# A binder on a bacterial NIPSNAP-domain protein: worked problems

The surface that the binder covers is mostly the face of a β-sheet, edged by loops. It is largely nonpolar, with a few charged residues and exposed strand backbone. The target is a NIPSNAP domain-containing protein from Bacteria, and the binder is a 68-residue minibinder. The structures and effects described here are computed, not measured: likely, but unverified, predictions from a structural model.

Target sequence: MLTCIIRYHIDPTKRAQFERYARTWGQAIPRCGADLIGYYAPHEGSSTLAYGIYNIPSLAEYEAYRTRLVADPLGRQNYDFAQSEKFILREDRTWLKLASAPHGGQT
Starting binder sequence: QDLLSDLGNYSEEEKLFFYYMMALNQMRQEVKRRAAEEGETEETRRQLEYIREMFELVIRYFGSLRYQ

Backbone model:
Amino acid sequence: MLTCIIRYHIDPTKRAQFERYARTWGQAIPRCGADLIGYYAPHEGSSTLAYGIYNIPSLAEYEAYRTRLVADPLGRQNYDFAQSEKFILREDRTWLKLASAPHGGQT
Amino acid sequence: QDLLSDLGNYSEEEKLFFYYMMALNQMRQEVKRRAAEEGETEETRRQLEYIREMFELVIRYFGSLRYQ
Repeated sequence: MLTCIIRYHIDPTKRAQFERYARTWGQAIPRCGADLIGYYAPHEGSSTLAYGIYNIPSLAEYEAYRTRLVADPLGRQNYDFAQSEKFILREDRTWLKLASAPHGGQT
Repeated sequence: QDLLSDLGNYSEEEKLFFYYMMALNQMRQEVKRRAAEEGETEETRRQLEYIREMFELVIRYFGSLRYQ
């Protein structure tokens, strides 16, 4: 099981656009086959940081998921929305393995 | 290799955030595995709701720290 954490740096003047983007992903991501934990923006703290977090069984399943998402009407709409409105300044993906060991765990 | 050492472009606060998020994620997956194997119960529903609330608290805590 792999966990993807997406860290977003967003334009602080366009937080409402990011919130709409996150709501749309809340529908599209699960129906395309990822186990969406959620989208999060800090309530009172950061004006620029947000996170999306989801689980996927493997990298092979991730590639299949990406293909379905690109073909999904809401996925395509959200991609076009982000491209046109430019509210995402930077997006970093971190891949973590869900393991049984504590932090610093076994390979 | 330590997964946190692979996050060299992230602050120590962010590494700690990922640690808490992964711990909660592991707890969530265990409860979901039990529910799938043994059937969903009121207890497993309550556990998932509690874990969801803990995710929100962790996010709020680390968001607050970035302004301090």

On the target, Ile5, Ile37, Tyr51, Ile53 and Leu96 offer nonpolar surface, Arg7 and Asp35 carry opposite charges, and His43 to Ser46 form a loop at one edge. The binder meets this surface with an N-terminal loop and two helices. Each problem compares a new design with the best design so far, which at first is the starting one.

1. Problem: What's the likely effect of Asn25Ile and Gln26Met, neighboring changes on the binder's first helix?
Solution: Likely a loss in binding, so the starting design remains the best so far. Asn25 hydrogen-bonds to the target's Thr3 and Asn55, while Gln26 hydrogen-bonds to the backbone of its Ala99. Ile25 and Met26 keep only nonpolar contacts, with Thr3, Ile37 and Leu98 of the target. A plausible reason is that polar groups on the target lose their partners. The two changes come together, so neither can be blamed alone.

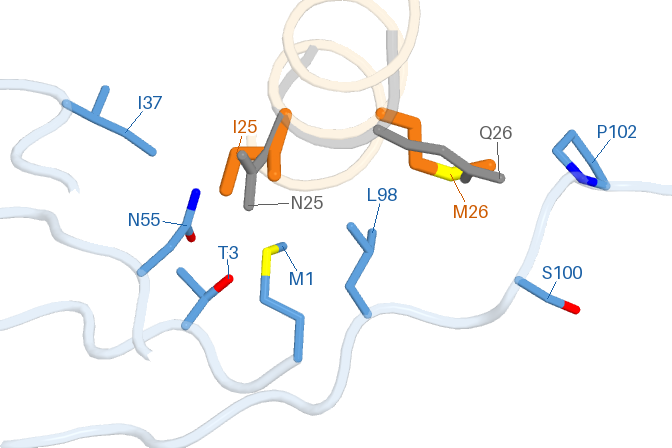
Close-up of Asn25Ile and Gln26Met, with old side chains in gray, new ones in orange, and target residues, including Thr3, Ile37, Asn55 and Leu98, in blue. These views use one predicted model apiece and draw its polar contacts as dashes; only those that persist from model to model count as bonds in the text.

2. Problem: If you can, please tell me: with Gln29Leu and Glu30Ala on the first helix, and Glu56Ala and Gly63Val on the second, does the binder become less sticky toward the target?
Solution: No, it is predicted to become stickier, and this is now the best design so far. Gln29 gives up a hydrogen bond to the target's Asp35, and Leu29 makes only slight contact. Residue 30 touches nothing before or after. Ala56 gains contact with the target's Tyr40, and Val63 now rests against its Ser46 and Leu49, where Gly63 had little to offer. Added nonpolar surface on the second helix may help, but the four changes are not separated.

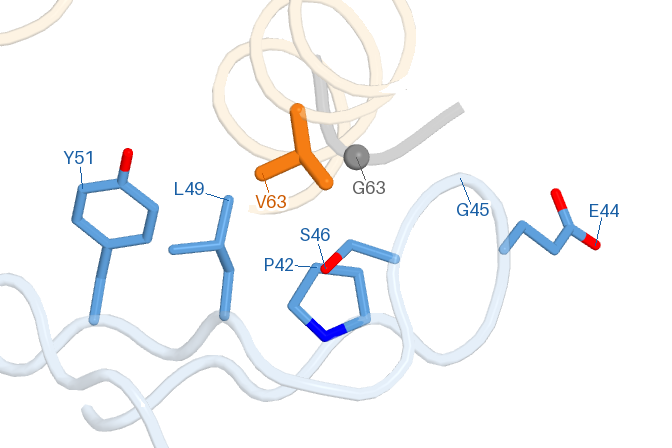
Close-up of Gly63Val, with the target's Pro42, Ser46, Leu49 and Tyr51 nearby.

3. Problem: What are Phe18Tyr, on the first helix, and Tyr67Ser, near the end of the second, likely to do to binding?
Solution: Likely enhance it, and both changes are carried forward. Tyr18 keeps the contacts of Phe18 with the target's Ile5, Thr94 and Leu96, and adds a hydrogen bond to Thr94. Ser67 still touches the target's Gly45 and Ser46, and its side chain hydrogen-bonds to the backbone of Gly45. Tyrosine probably suits position 18 because it stays aromatic while gaining a polar group. Binder Ser5 also gains contacts with the target's Thr94 and Trp95, so the gain can't be pinned on one change.

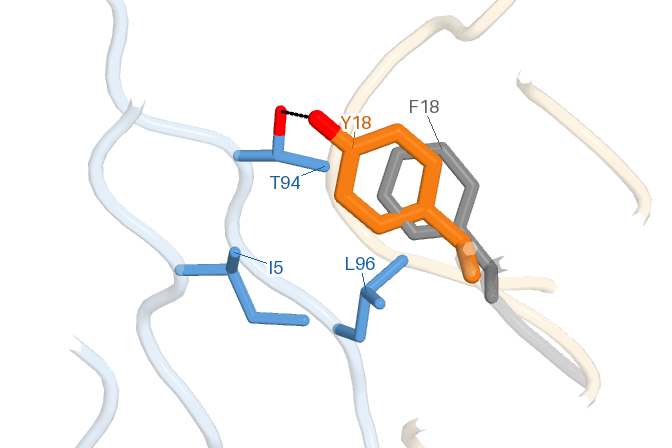
Close-up of Phe18Tyr beside the target's Ile5, Thr94 and Leu96.

4. Problem: Tell me what Leu4Phe, in the N-terminal loop, and Val63Leu, on the second helix, do to affinity for the target.
Solution: They are predicted to lower it, and the best design so far is unchanged. Leu4 sits against the target's Trp95, but Phe4 finds no steady contact. Its neighbor Ser5 also loses its hydrogen bonds to the backbone of Trp95. Leu63 touches the same target residues as Val63: Pro42, Leu49 and Tyr51. The larger Phe4 may disturb the loop, though the pairing leaves that unproven.

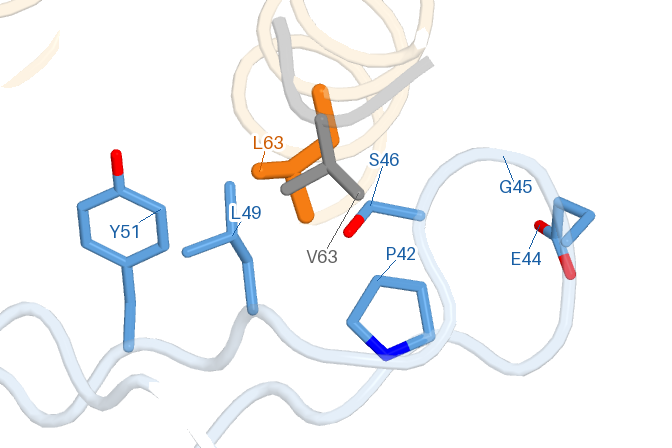
Close-up of Val63Leu near the target's Pro42, Leu49 and Tyr51.

5. Problem: What's the likely effect of Ser5Ile in the loop, together with Tyr61Glu, Val63Gly and Ser64Ile on the second helix?
Solution: Likely a large loss in binding, so none of these changes is kept. Ser5 bonds to the backbone of the target's Trp95 through both its side chain and its own backbone, and Ile5 has no steady contact at all. Gly63 merely grazes a surface that Val63 covers. Residue 61 touches nothing either way, and residue 64 stays marginal. Isoleucine can't replace the serine's side-chain hydrogen bond, which may explain part of the loss, but four changes share it.

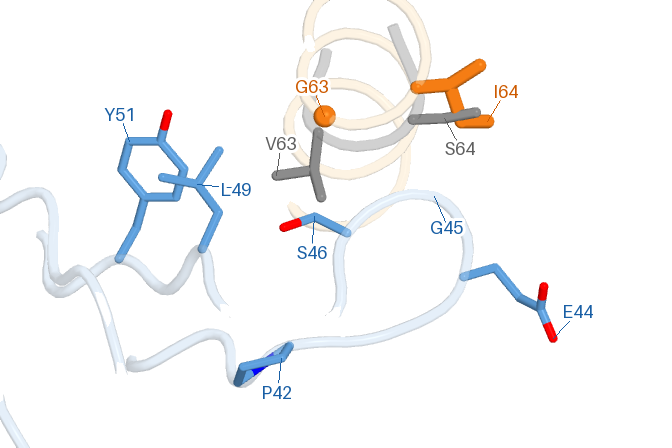
Close-up of Val63Gly and Ser64Ile, with the target's Glu44, Gly45, Ser46 and Leu49 among the residues drawn.

6. Problem: If you can, please tell me: with Leu4Phe in the loop and Met22Ile on the first helix, does the binder become less sticky toward the target?
Solution: Yes, it is predicted to be far less sticky, and the best design so far holds its place. Before the changes, Leu4 lies against the target's Trp95, and Met22 reaches its Thr3, Leu96 and Leu98. Afterward the model can't place the binder with any certainty, so there are no new contacts to compare. Isoleucine is shorter than methionine and may fill this spot less well, but the changes aren't tested apart.

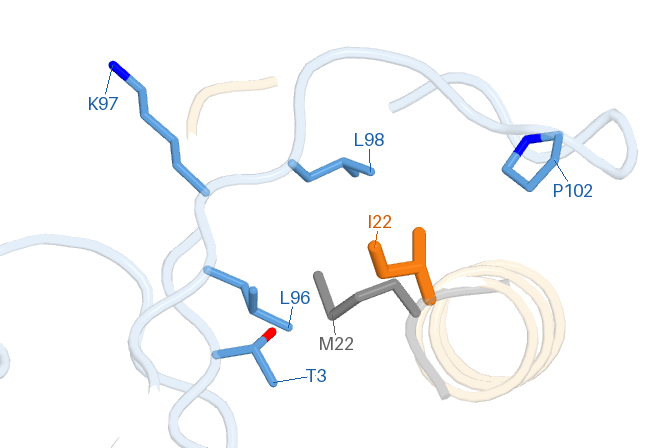
Close-up of Met22Ile, with the target's Thr3, Leu96 and Leu98 among the residues drawn.

7. Problem: What are Gln1Trp, at the start of the loop, and Met22Asp, on the first helix, likely to do to binding?
Solution: Likely diminish it greatly, so both changes are dropped. Gln1 has only faint contact with the target's Lys97 and Thr107, whereas Met22 sits among its Thr3, Leu96 and Leu98. Again the model gives no trustworthy placement for the new design. A negative charge is a poor match for the nonpolar side chains around position 22, which probably matters, though Gln1Trp could contribute.

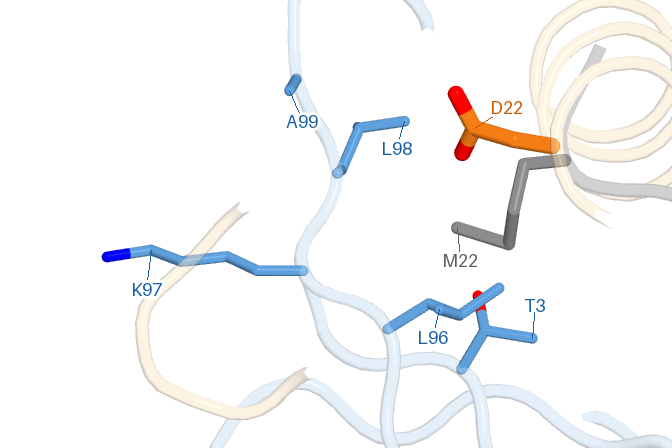
Close-up of Met22Asp near the target's Thr3, Leu96 and Leu98.

8. Problem: Tell me what Leu4Phe and Tyr10Lys in the loop, with Val63Gly and Ser64Lys on the second helix, do to affinity for the target.
Solution: They are predicted to lower it, and the best design so far stays put. Phe4 loses the contact with the target's Trp95, and Ser5 beside it again loses its hydrogen bonds there. Lys10 no longer makes the hydrogen bond that Tyr10 has with the target's Thr94. Gly63 only brushes the target, and residue 64 is marginal in both designs. Removing the side chain at 63 likely costs nonpolar contact, but the share of each change is unknown.

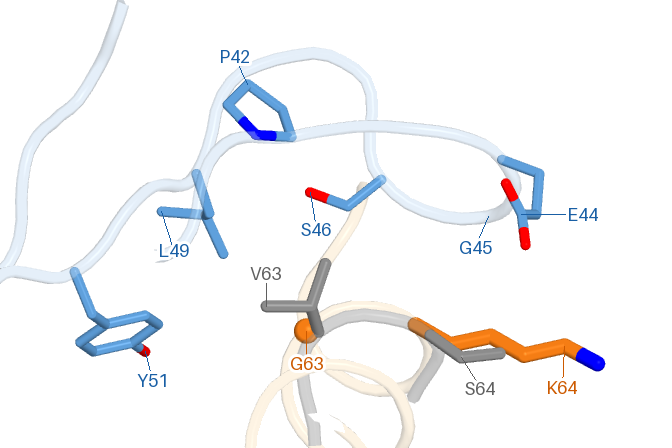
Close-up of Val63Gly and Ser64Lys beside the target's Gly45, Ser46 and Leu49.

9. Problem: What's the likely effect of Arg52Gln and Arg66Met, both on the second helix?
Solution: Likely a gain in binding, and this becomes the best design so far. Arg52 hardly meets the target, while Gln52 hydrogen-bonds to Tyr40 and to the backbone of Ile37. Arg66 touches the target's Leu49 but lies close to its Arg7, and Met66 has only slight contact with Tyr51. Removing a positive charge near another may help, as may the new hydrogen bonds; the design doesn't tell them apart.

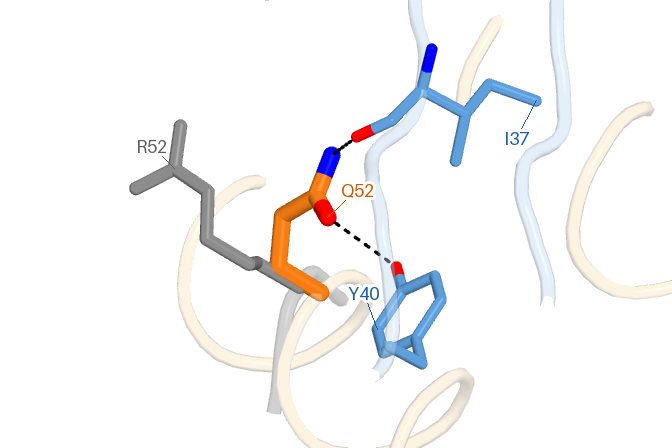
Close-up of Arg52Gln with the target's Ile37 and Tyr40.

10. Problem: If you can, please tell me: with Arg28Val and Glu38Lys, both on the first helix, does the binder become less sticky toward the target?
Solution: Yes, far less sticky by prediction, so neither change is carried forward. Arg28 forms a salt bridge with the target's Asp35 and lies against its Ile37. Val28 keeps the contact with Ile37 but has no charge to pair with Asp35, which is the likeliest reason for the loss. Residue 38 has no steady contact before or after.

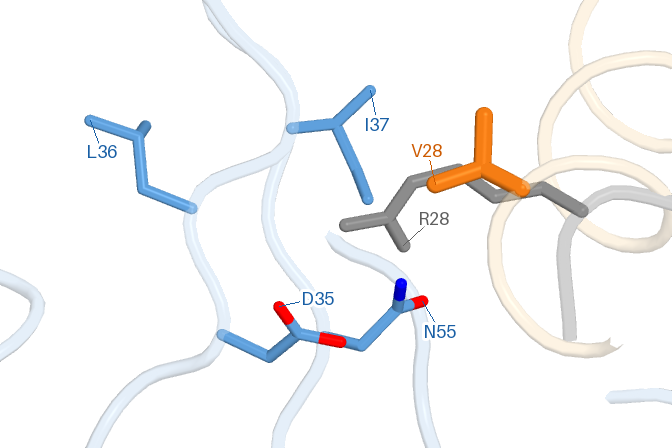
Close-up of Arg28Val near the target's Asp35 and Ile37.

11. Problem: What are Ser5Ala, in the loop, and Gln52Gly, on the second helix, likely to do to binding?
Solution: Likely diminish it, leaving the best design so far in place. Ala5 keeps the backbone-to-backbone hydrogen bond with the target's Trp95, but loses the one made by the serine side chain. Gly52 has no side chain to hydrogen-bond to the target's Tyr40 or the backbone of its Ile37. Lost hydrogen bonds at both sites fit the result, without showing which costs more.

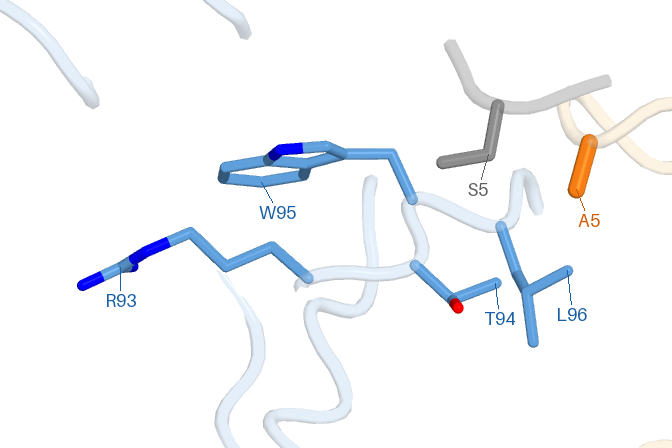
Close-up of Ser5Ala beside the target's Thr94 and Trp95.

12. Problem: Tell me what Asn25Gly and Lys32Glu, both on the first helix, do to affinity for the target.
Solution: They are predicted to lower it severely, and both are left out. Asn25 hydrogen-bonds to the target's Thr3 and Asn55, and Lys32 forms a salt bridge with its Asp35. The model finds no reliable placement for the changed binder, so its contacts can't be read. Glu32 would put a negative charge where a positive one faces Asp35, a likely handicap, though Asn25Gly may weigh just as much.

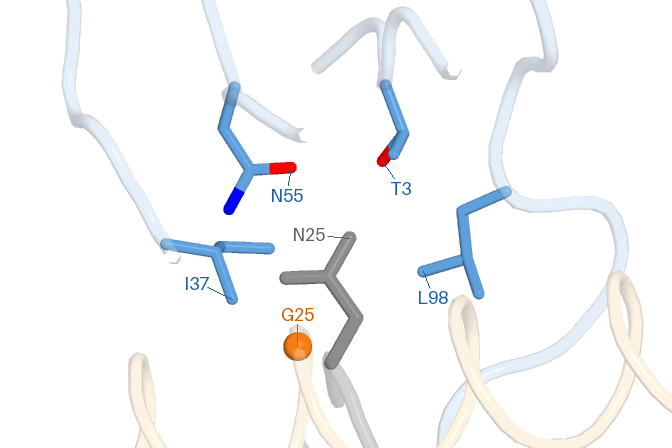
Close-up of Asn25Gly with the target's Thr3, Ile37, Asn55 and Leu98.

13. Problem: What's the likely effect of Met21Ile, on the first helix, and Ile59Val, on the second?
Solution: Likely a gain in binding, and the pair enters the best design so far. Ile21 holds the same contacts as Met21, with the target's Ile5 and Ile53. Val59 keeps Tyr40 of the target but gives up Tyr51. Elsewhere, Gln26 regains a hydrogen bond to the backbone of the target's Ala99, while Tyr18 and Gln52 lose theirs to Thr94 and Tyr40. These mixed contacts don't clearly explain the gain.

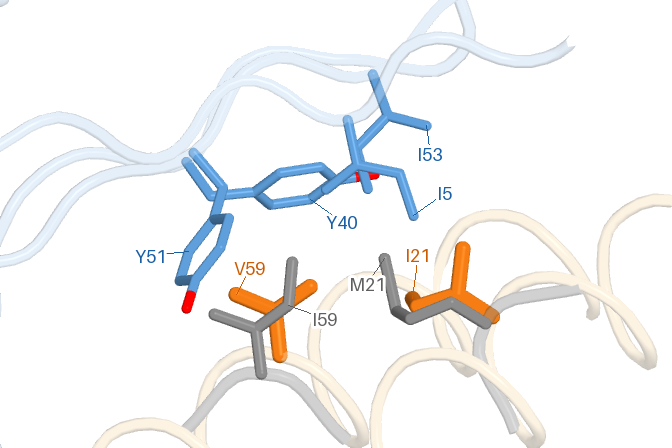
Close-up of Met21Ile and Ile59Val, with the target's Ile5, Tyr40, Tyr51 and Ile53.

14. Problem: If you can, please tell me: with Arg28Leu on the first helix and Arg60His on the second, does the binder become less sticky toward the target?
Solution: Yes, much less sticky by prediction, so the best design so far is not replaced. Arg28 loses its salt bridge with the target's Asp35, and Leu28 scarcely meets Ile37. His60 drops the contact that Arg60 has with the target's His43. An uncharged side chain facing Asp35 is again a likely cause, though Arg60His may add to the loss.

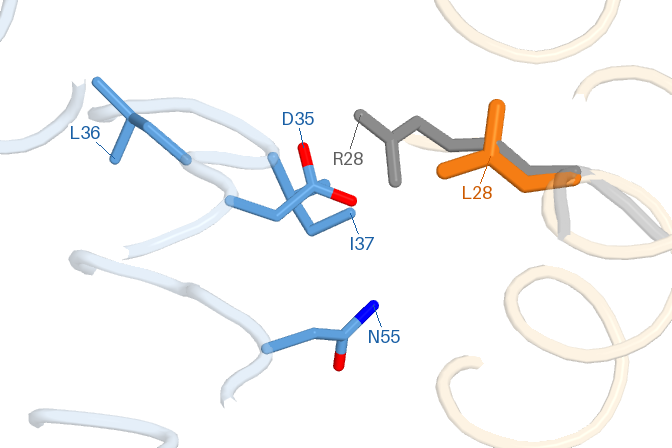
Close-up of Arg28Leu with the target's Asp35, Leu36, Ile37 and Asn55.

15. Problem: What are Ile21Ser, Gln26Asn, Ala30Lys and Arg33Lys, all on the first helix, likely to do to binding?
Solution: Likely diminish it greatly, and all four are set aside. Ile21 sits against the target's Ile5 and Ile53, but Ser21 makes only slight contact with Ile5. Asn26 still meets the target's Leu98 but loses the hydrogen bond to the backbone of Ala99. Residues 30 and 33 have no steady contact in either design. A small polar side chain probably suits the nonpolar site at 21 poorly, but the changes aren't separated.

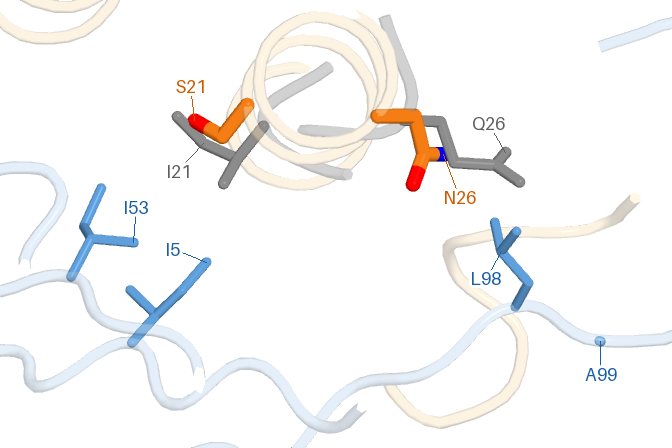
Close-up of Ile21Ser and Gln26Asn, with the target's Ile5, Ile53, Leu98 and Ala99.

16. Problem: Tell me what Phe17Arg and Leu29Ile, both on the first helix, do to affinity for the target.
Solution: They are predicted to lower it sharply, so neither is kept. Phe17 lies against the target's Tyr51, and Arg17 hydrogen-bonds to that residue instead. Ile29 has less contact with the target's Met1 than Leu29 does. In the loop, Ser5 loses its side-chain hydrogen bond to the backbone of Trp95. Swapping an aromatic side chain for a charged one at 17 may be the larger cost, but Leu29Ile comes with it.

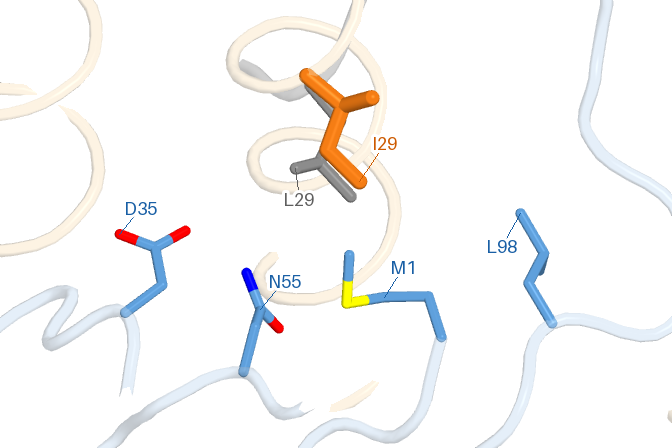
Close-up of Leu29Ile with the target's Met1, Asp35, Asn55 and Leu98.

The best design overall is the one from problem 13, predicted to bind far better than the starting design.

Final binder sequence: QDLLSDLGNYSEEEKLFYYYIMALNQMRLAVKRRAAEEGETEETRRQLEYIQEMFALVVRYFVSLMSQ

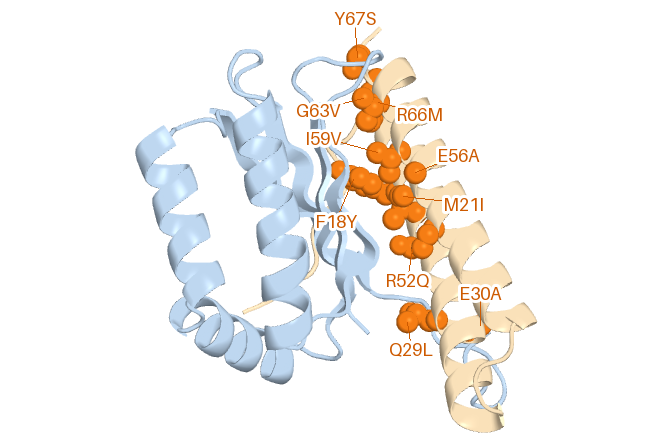
The whole final complex, with the target in pale blue, the binder in pale orange, and side chains that differ from the start shown as orange spheres.

What does this target want from a binder? The predictions favor a first helix that matches the sheet residue by residue. Positions 17, 18, 21 and 22 call for nonpolar or aromatic side chains: Phe17, Tyr18, Ile21 and Met22 meet the target's Tyr51, Ile5, Ile53 and Leu96. Polar or charged replacements at 17, 21 and 22 all appear in designs that lose badly, and even isoleucine at 22 does, though always alongside other changes.

Position 28 gives the clearest lesson: keep a positive charge facing the target's Asp35, since both nonpolar replacements come with large predicted losses. Lys32 faces the same residue, and a negative charge there looks unwise. Asn25 and Gln26 are best kept for their hydrogen bonds, although no change at either was tried alone.

In the loop, the predictions favor Ser5, which bonds to the backbone of the target's Trp95, and Leu4 over phenylalanine. On the second helix, they favor valine at 63 over glycine or leucine, and glutamine at 52 over arginine or glycine. These preferences also rest on combined changes, so they are guides, not proofs.